Q: How does a small binder grip a patch of nonpolar side chains interspersed with serine, threonine and tyrosine hydroxyls? That is the problem posed by this site on the phosphomevalonate dehydratase small subunit of Methanocaldococcus jannaschii.

Target: MELKGRSISKGIIEGIAIVSKKPFSFLGGVDEEGNIIDKDSDLYGQSLKGKIFVFPYGRGSTVGSYVIYGLAKRGILKGIVNKECEPIVATGAILGGIPLVDKIDIEEIKTGDRIVVDGNTGVVKILNK

Starting minibinder: MTEEEKEQFFKKAVEVLVNNLSEEVEIAVFKFFVKEFGEKEGRKKLLELYKENGLEPLSDLIQ

A model of the two together, with the target as the first chain:
Amino acid sequence: MELKGRSISKGIIEGIAIVSKKPFSFLGGVDEEGNIIDKDSDLYGQSLKGKIFVFPYGRGSTVGSYVIYGLAKRGILKGIVNKECEPIVATGAILGGIPLVDKIDIEEIKTGDRIVVDGNTGVVKILNK
Amino acid sequence: MTEEEKEQFFKKAVEVLVNNLSEEVEIAVFKFFVKEFGEKEGRKKLLELYKENGLEPLSDLIQ
Repeated sequence: MELKGRSISKGIIEGIAIVSKKPFSFLGGVDEEGNIIDKDSDLYGQSLKGKIFVFPYGRGSTVGSYVIYGLAKRGILKGIVNKECEPIVATGAILGGIPLVDKIDIEEIKTGDRIVVDGNTGVVKILNK
Repeated sequence: MTEEEKEQFFKKAVEVLVNNLSEEVEIAVFKFFVKEFGEKEGRKKLLELYKENGLEPLSDLIQ
């Protein structure tokens, strides 16, 4: 199944999706190892390590860009898919060098799906559907 | 950072600012510069980057 969205950060990555149905704040929501530490998150106790993170949109302060950048540089966060990407998340993904596509119907993606995020074309492909 | 890593960082920073310039993005990018180079040197480098690319600061924070 292919989903067409908008290219925000270039690059192509294939990986396992981890999906939050709620807006996510990187400041205070994830630690330096990629563990989700916000007890109000629907992903609490899970890890972003080696994953493509799918969530509706980010919220919180400009520090969120730096958190994303750090996770990307350490190879923990592999890519991002959004319903609607805001500038702070875009900034972190671009500077960190990981693909980001938004304007995606993220309800089509489930945690554990193997997906391809093509940040050059704005296409997200679900390989196991 | 190596000289090559600095060059890539500046190139990506220009890409962000040219395509997404807003006060919020500018503040976020400035914080990256402060983190990498310190406040005094980071501010200087960011303002040089603005001048080189025909950008004007939006926030009093970086001026």

A: It has to cover greasy surface without stranding polar groups away from water. All structures and binding effects discussed here are computed, not measured. Each candidate makes changes to the template, the best binder so far.

Q: What comes of tyrosine in place of Asn20 and methionine in place of Lys31?

A: The modelled interface improves greatly, and this becomes the template. On helix 1, Asn20 only grazes target Ile94, whereas tyrosine rests on target Pro87 and Ala90. On helix 2, position 31 trades a hydrogen bond to target Thr62 for packing and a backbone hydrogen bond with target Tyr66. Either change may help by burying more surface.

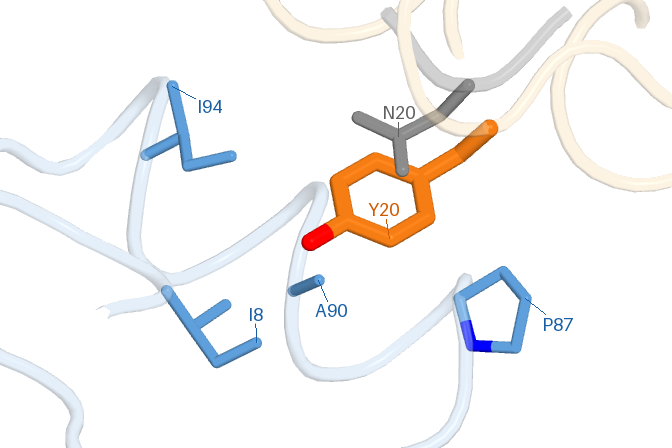
Tyrosine (new, orange) in place of Asn20 (old, gray), near target Pro87, Ala90 and Ile94 (blue). Here and below, any dashes link polar atoms that lie close in one sampled model; a bond that most other predictions lack is treated as absent in the text.

Q: And threonine in place of Lys12, isoleucine in place of Val16 and leucine in place of Glu24?

A: Together they are predicted to be severely damaging. In the template, Lys12 lies against target Ile94 and Leu95, Val16 against target Thr91 and Ile94, and Glu24 against target Ile88. The candidate cannot be placed reliably, so its contacts offer no explanation.

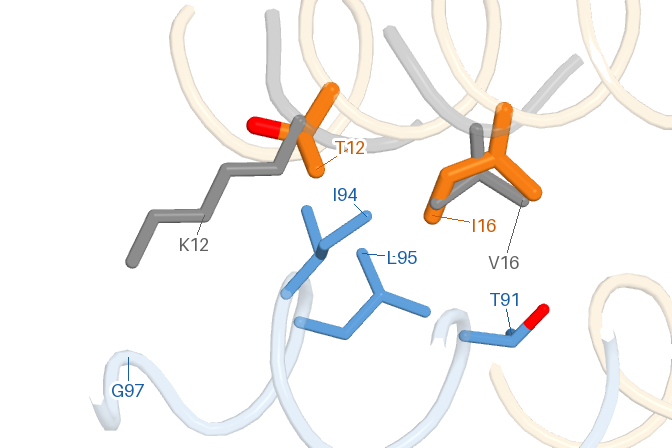
Isoleucine in place of Val16 and threonine in place of Lys12, near target Thr91, Ile94 and Leu95.

Q: What about phenylalanine in place of Tyr20 and lysine in place of Phe32?

A: This underperforms in silico. Phe20 keeps tyrosine's packing partners. Lys32 still meets target Ser65, Tyr69 and Leu95, adding a hydrogen bond to the serine, but loses target Tyr66. Partly burying a charge may be the cost.

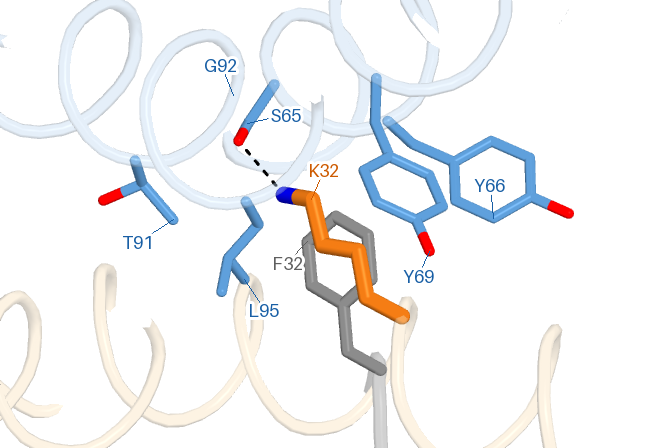
Lysine in place of Phe32, near target Ser65, Tyr66, Tyr69 and Leu95.

Q: Isoleucine in place of Lys12, with glutamate in place of Tyr20?

A: That candidate is far less likely to bind, by the model, and has no dependable pose. The original residues cover target Pro87, Ala90, Ile94 and Leu95, a nonpolar stretch that probably suits a carboxylate poorly.

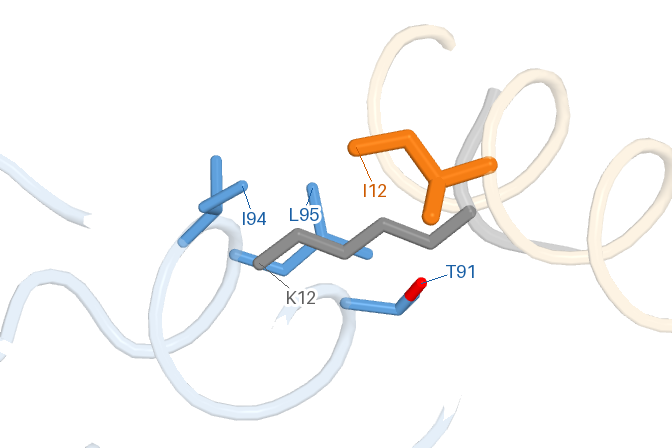
Isoleucine in place of Lys12, near target Ile94 and Leu95, with the template overlaid on the new pose.

Q: How about asparagine in place of Val25, glutamine in place of Ile27 and isoleucine in place of Phe32?

A: This outperforms the template by a wide margin in silico and replaces it. Position 25 exchanges packing on target Pro87 for a hydrogen bond to target Thr91. Gln27 settles against target Thr62, which Ile27 hardly reaches. Ile32 keeps phenylalanine's packing partners, though not its backbone hydrogen bond, while binder Phe9, Lys35 and Glu36 gain contact with target Tyr69. No single change can take the credit.

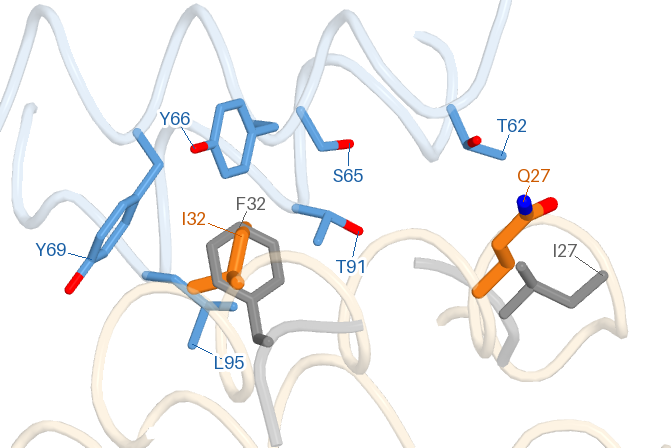
Isoleucine in place of Phe32 and glutamine in place of Ile27, near target Thr62, Tyr66 and Tyr69.

Q: Leucine in place of Tyr20 and tyrosine in place of Met31?

A: The modelled interface deteriorates. Leu20 only skims target Pro87 and Ala90, and Tyr31 only skims target Tyr66, where their predecessors pack. That loosening seems to outweigh a new hydrogen bond from binder Gln27 to target Thr62.

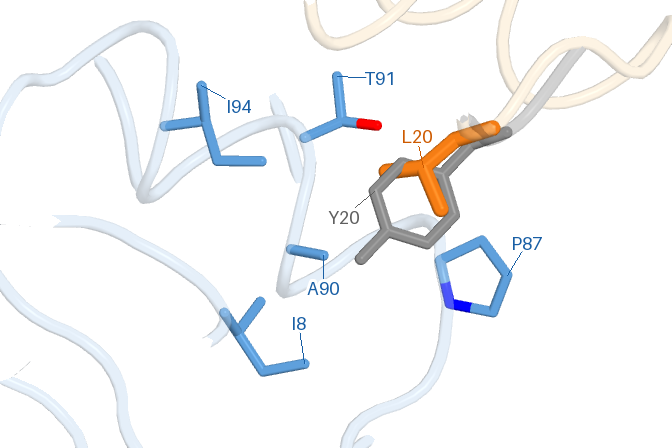
Leucine in place of Tyr20, near target Pro87, Ala90 and Ile94.

Q: What of methionine in place of Tyr20 and valine in place of Glu36?

A: The pair is predicted to be very damaging, with no trustworthy pose. It removes both the ring lying on target Pro87 and Ala90 and the carboxylate that hydrogen-bonds to target Tyr69. Either loss could matter.

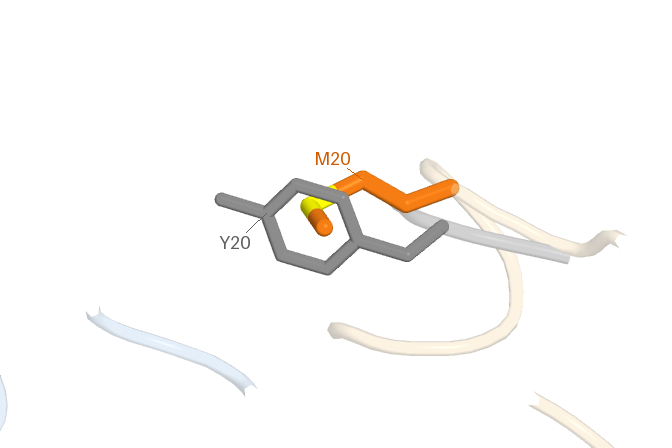
Methionine in place of Tyr20, with the template overlaid on the new pose.

Q: And isoleucine in place of Tyr20 with lysine in place of Glu36?

A: By the model, binding is again much less likely, and the placement is uncertain. The same contacts are at stake: isoleucine lacks a flat ring, and lysine's ammonium cannot accept a hydrogen bond from target Tyr69.

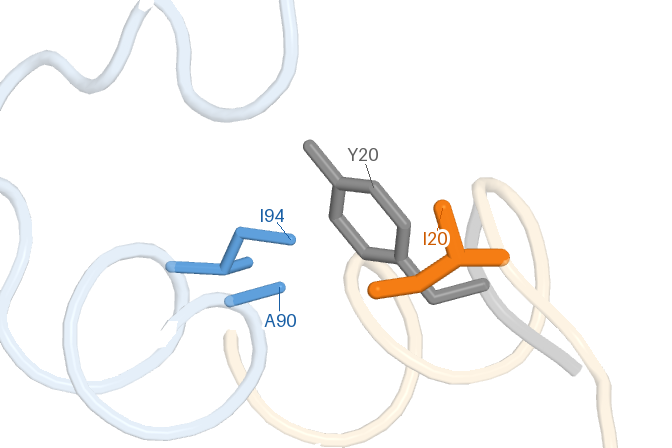
Isoleucine in place of Tyr20, near target Ala90 and Ile94, with the template overlaid on the new pose.

Q: Valine in place of Phe9 and isoleucine in place of Gln27?

A: The modelled interface deteriorates sharply. Packing fades to a light touch both between position 9 and target Tyr69 and Leu95, and between position 27 and target Thr62. Valine is probably too short to span phenylalanine's partners. Binder Glu24 also loses target Ile88.

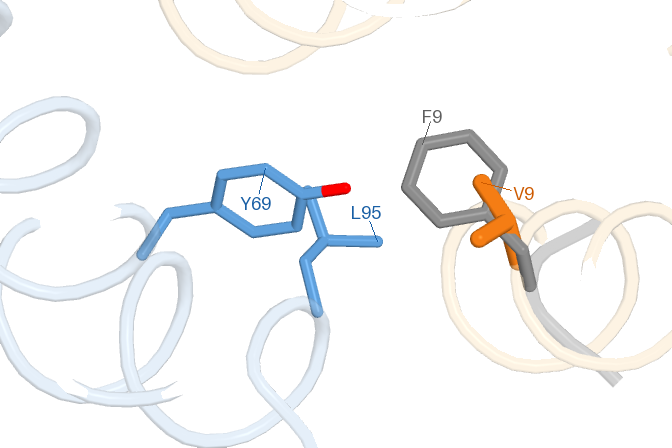
Valine in place of Phe9, near target Tyr69 and Leu95.

Q: What happens with serine in place of both Glu15 and Val16?

A: It is predicted to be damaging. Position 15 loses only marginal contacts. Ser16 hydrogen-bonds to target Thr91 but gives up valine's packing on target Thr91, Ile94 and Leu95, suggesting that nonpolar cover is worth more here.

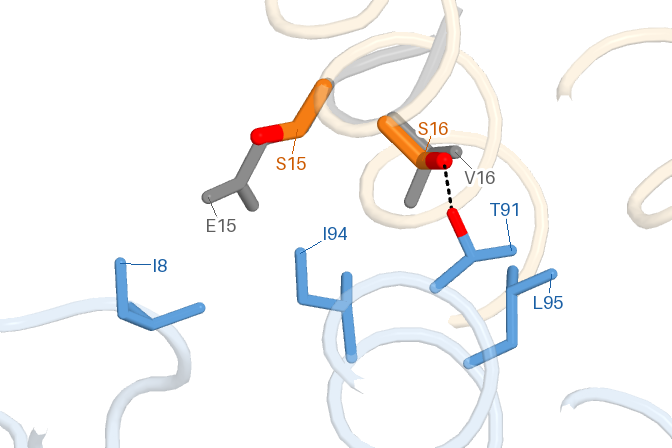
Serine in place of Val16 and Glu15, near target Ile8, Thr91 and Ile94.

Q: Proline in place of Glu23, isoleucine in place of Gln27 and leucine in place of Ile32?

A: This underperforms badly in silico, without a credible pose. In the template, Glu23 has no lasting target contact, Gln27 meets target Thr62, and Ile32 sits among target Ser65, Tyr66, Tyr69 and Leu95. Proline might disturb helix 2, or Gln27 may be missed; the cause is unresolved.

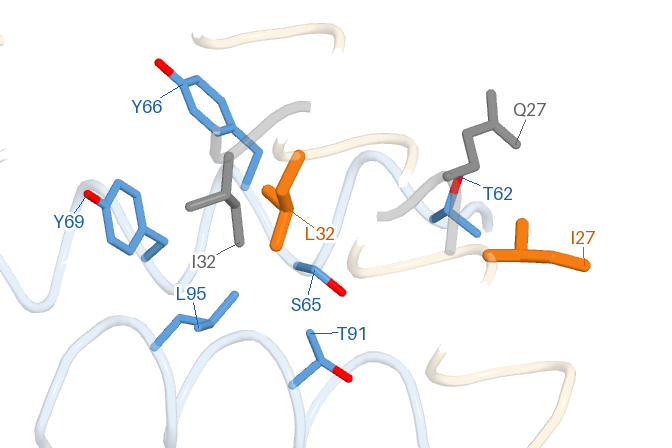
Leucine in place of Ile32 and isoleucine in place of Gln27, near target Thr62, Tyr66 and Tyr69.

Q: How does phenylalanine in place of Lys12 fare with serine in place of Ala28?

A: The prediction is heavy damage, with no reliable placement. Lys12 leans on target Ile94 and Ala28 on target Thr62 in the template. Added bulk or polarity might fit poorly, but that is conjecture.

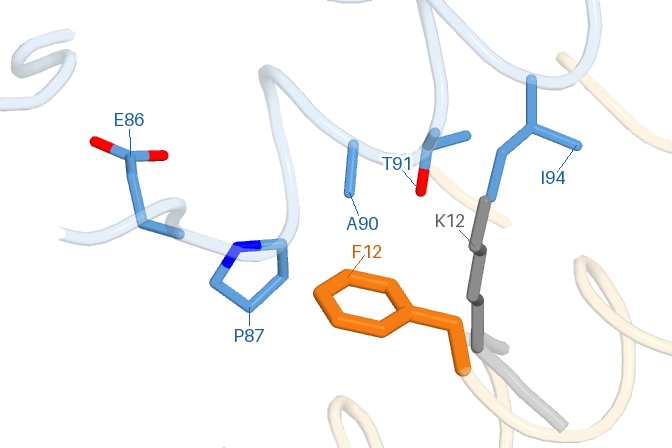
Phenylalanine in place of Lys12, near target Pro87, Ala90 and Ile94, with the template overlaid on the new pose.

Q: Leucine in place of Glu15 and glutamine in place of Ile32?

A: Binding becomes far less likely, by the model, and the pose is doubtful. Glu15 merely brushes target Ile8 and Ile94, so the likelier problem is a polar amide replacing Ile32 beside the target's tyrosines and Leu95.

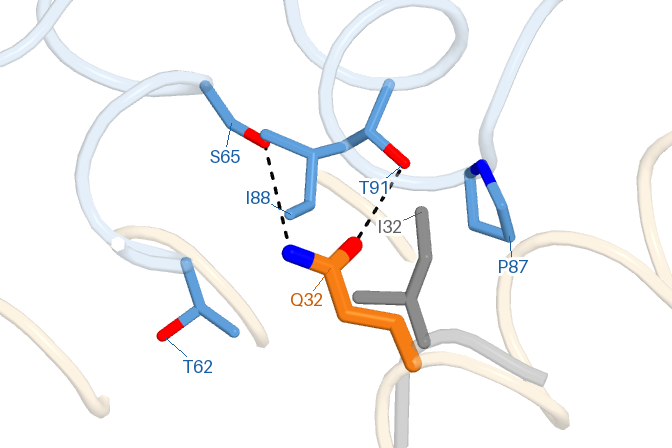
Glutamine in place of Ile32, near target Thr62, Ser65 and Ile88, with the template overlaid on the new pose.

Q: And tyrosine in place of Lys35 with valine in place of Glu36?

A: In silico it greatly underperforms, yielding no convincing pose. Lys35 lies along target Tyr66 and Tyr69, and Glu36 hydrogen-bonds to the latter. Valine's side chain cannot make that bond, which may contribute.

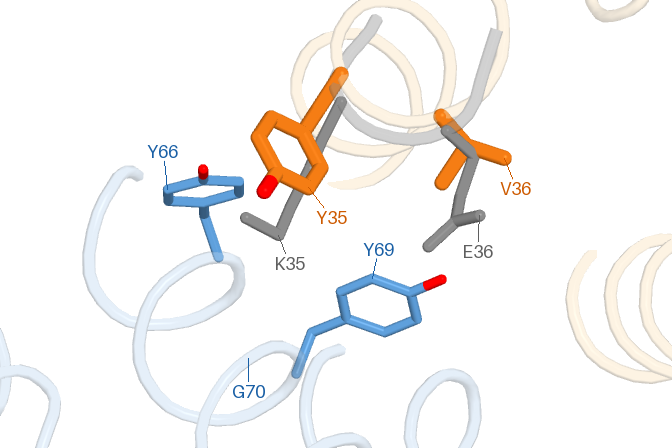
Tyrosine in place of Lys35 and valine in place of Glu36, near target Tyr66 and Tyr69.

Q: What about valine in place of Asn25 and leucine in place of Ile32?

A: This is predicted to be advantageous and becomes the template. Val25 gives up the hydrogen bond to target Thr91 and regains target Pro87. Leu32 keeps target Tyr66, Tyr69 and Leu95 but leaves Ser65, while binder Lys12 recovers target Leu95. The hydrogen bond thus looks dispensable, and the earlier Leu32 candidate probably suffers from its accompanying changes.

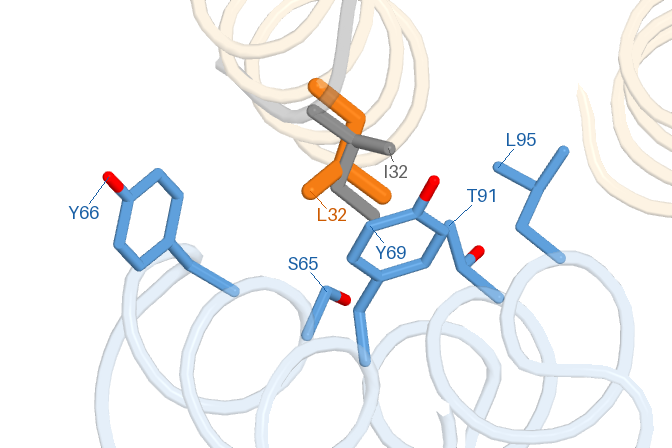
Leucine in place of Ile32, near target Tyr66, Tyr69 and Leu95.

Q: Phenylalanine in place of Tyr20, valine in place of Glu24 and asparagine in place of Ala28?

A: The modelled interface deteriorates. Phe20 retains target Pro87 and Ala90, and Val24 retains target Thr62 and Ile88. Where Ala28 simply packs on target Thr62, asparagine hydrogen-bonds to the target backbone at Thr62 and Ser65, and binder Gln27 loses its packing there. Crowding is possible, but the contacts give no clear explanation.

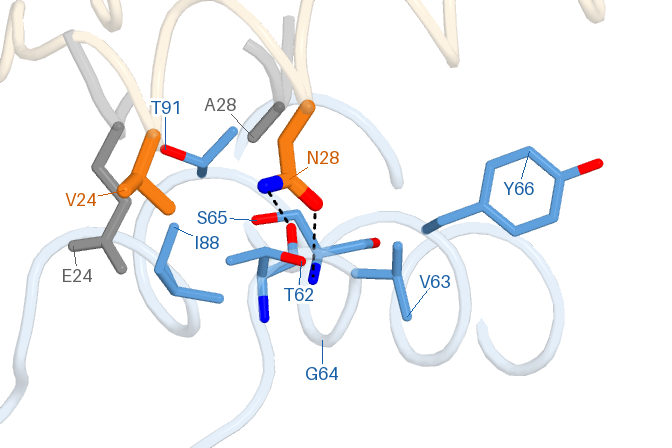
Asparagine in place of Ala28 and valine in place of Glu24, near target Thr62, Ser65 and Ile88.

Q: Which design comes out best overall?

A: The one carrying Tyr20, Gln27, Met31 and Leu32, with Val25 restored. It far outperforms the start in silico, and its interface is confidently predicted.

Final sequence: MTEEEKEQFFKKAVEVLVNYLSEEVEQAVFMLFVKEFGEKEGRKKLLELYKENGLEPLSDLIQ

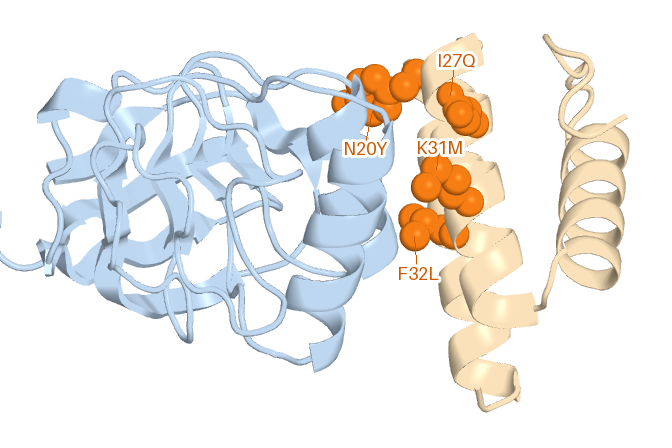
The final complex, with the target pale blue, the binder pale orange and side chains differing from the start as orange spheres.

Q: So what does this target want from a binder?

A: On helix 1, the predictions favor a large hydrophobe, Phe9, across target Tyr69 and Leu95; the aliphatic parts of Lys12 and Val16 around target Ile94; and an aromatic ring, Tyr20, on target Pro87 and Ala90.

On helix 2, they favor Glu24, Gln27 and a small Ala28 around target Thr62, with Val25 on target Pro87. Flexible Met31 covers target Val63 and Tyr66, and nonpolar Leu32 sits among target Tyr66, Tyr69 and Leu95. Lys35 flanks those tyrosines, and Glu36 supplies a hydrogen bond to target Tyr69.

They disfavor polar side chains at binder positions 16 and 32, shrinking Phe9, and replacing Tyr20, Gln27 or Glu36. Since every candidate combines changes, each of these preferences remains an inference.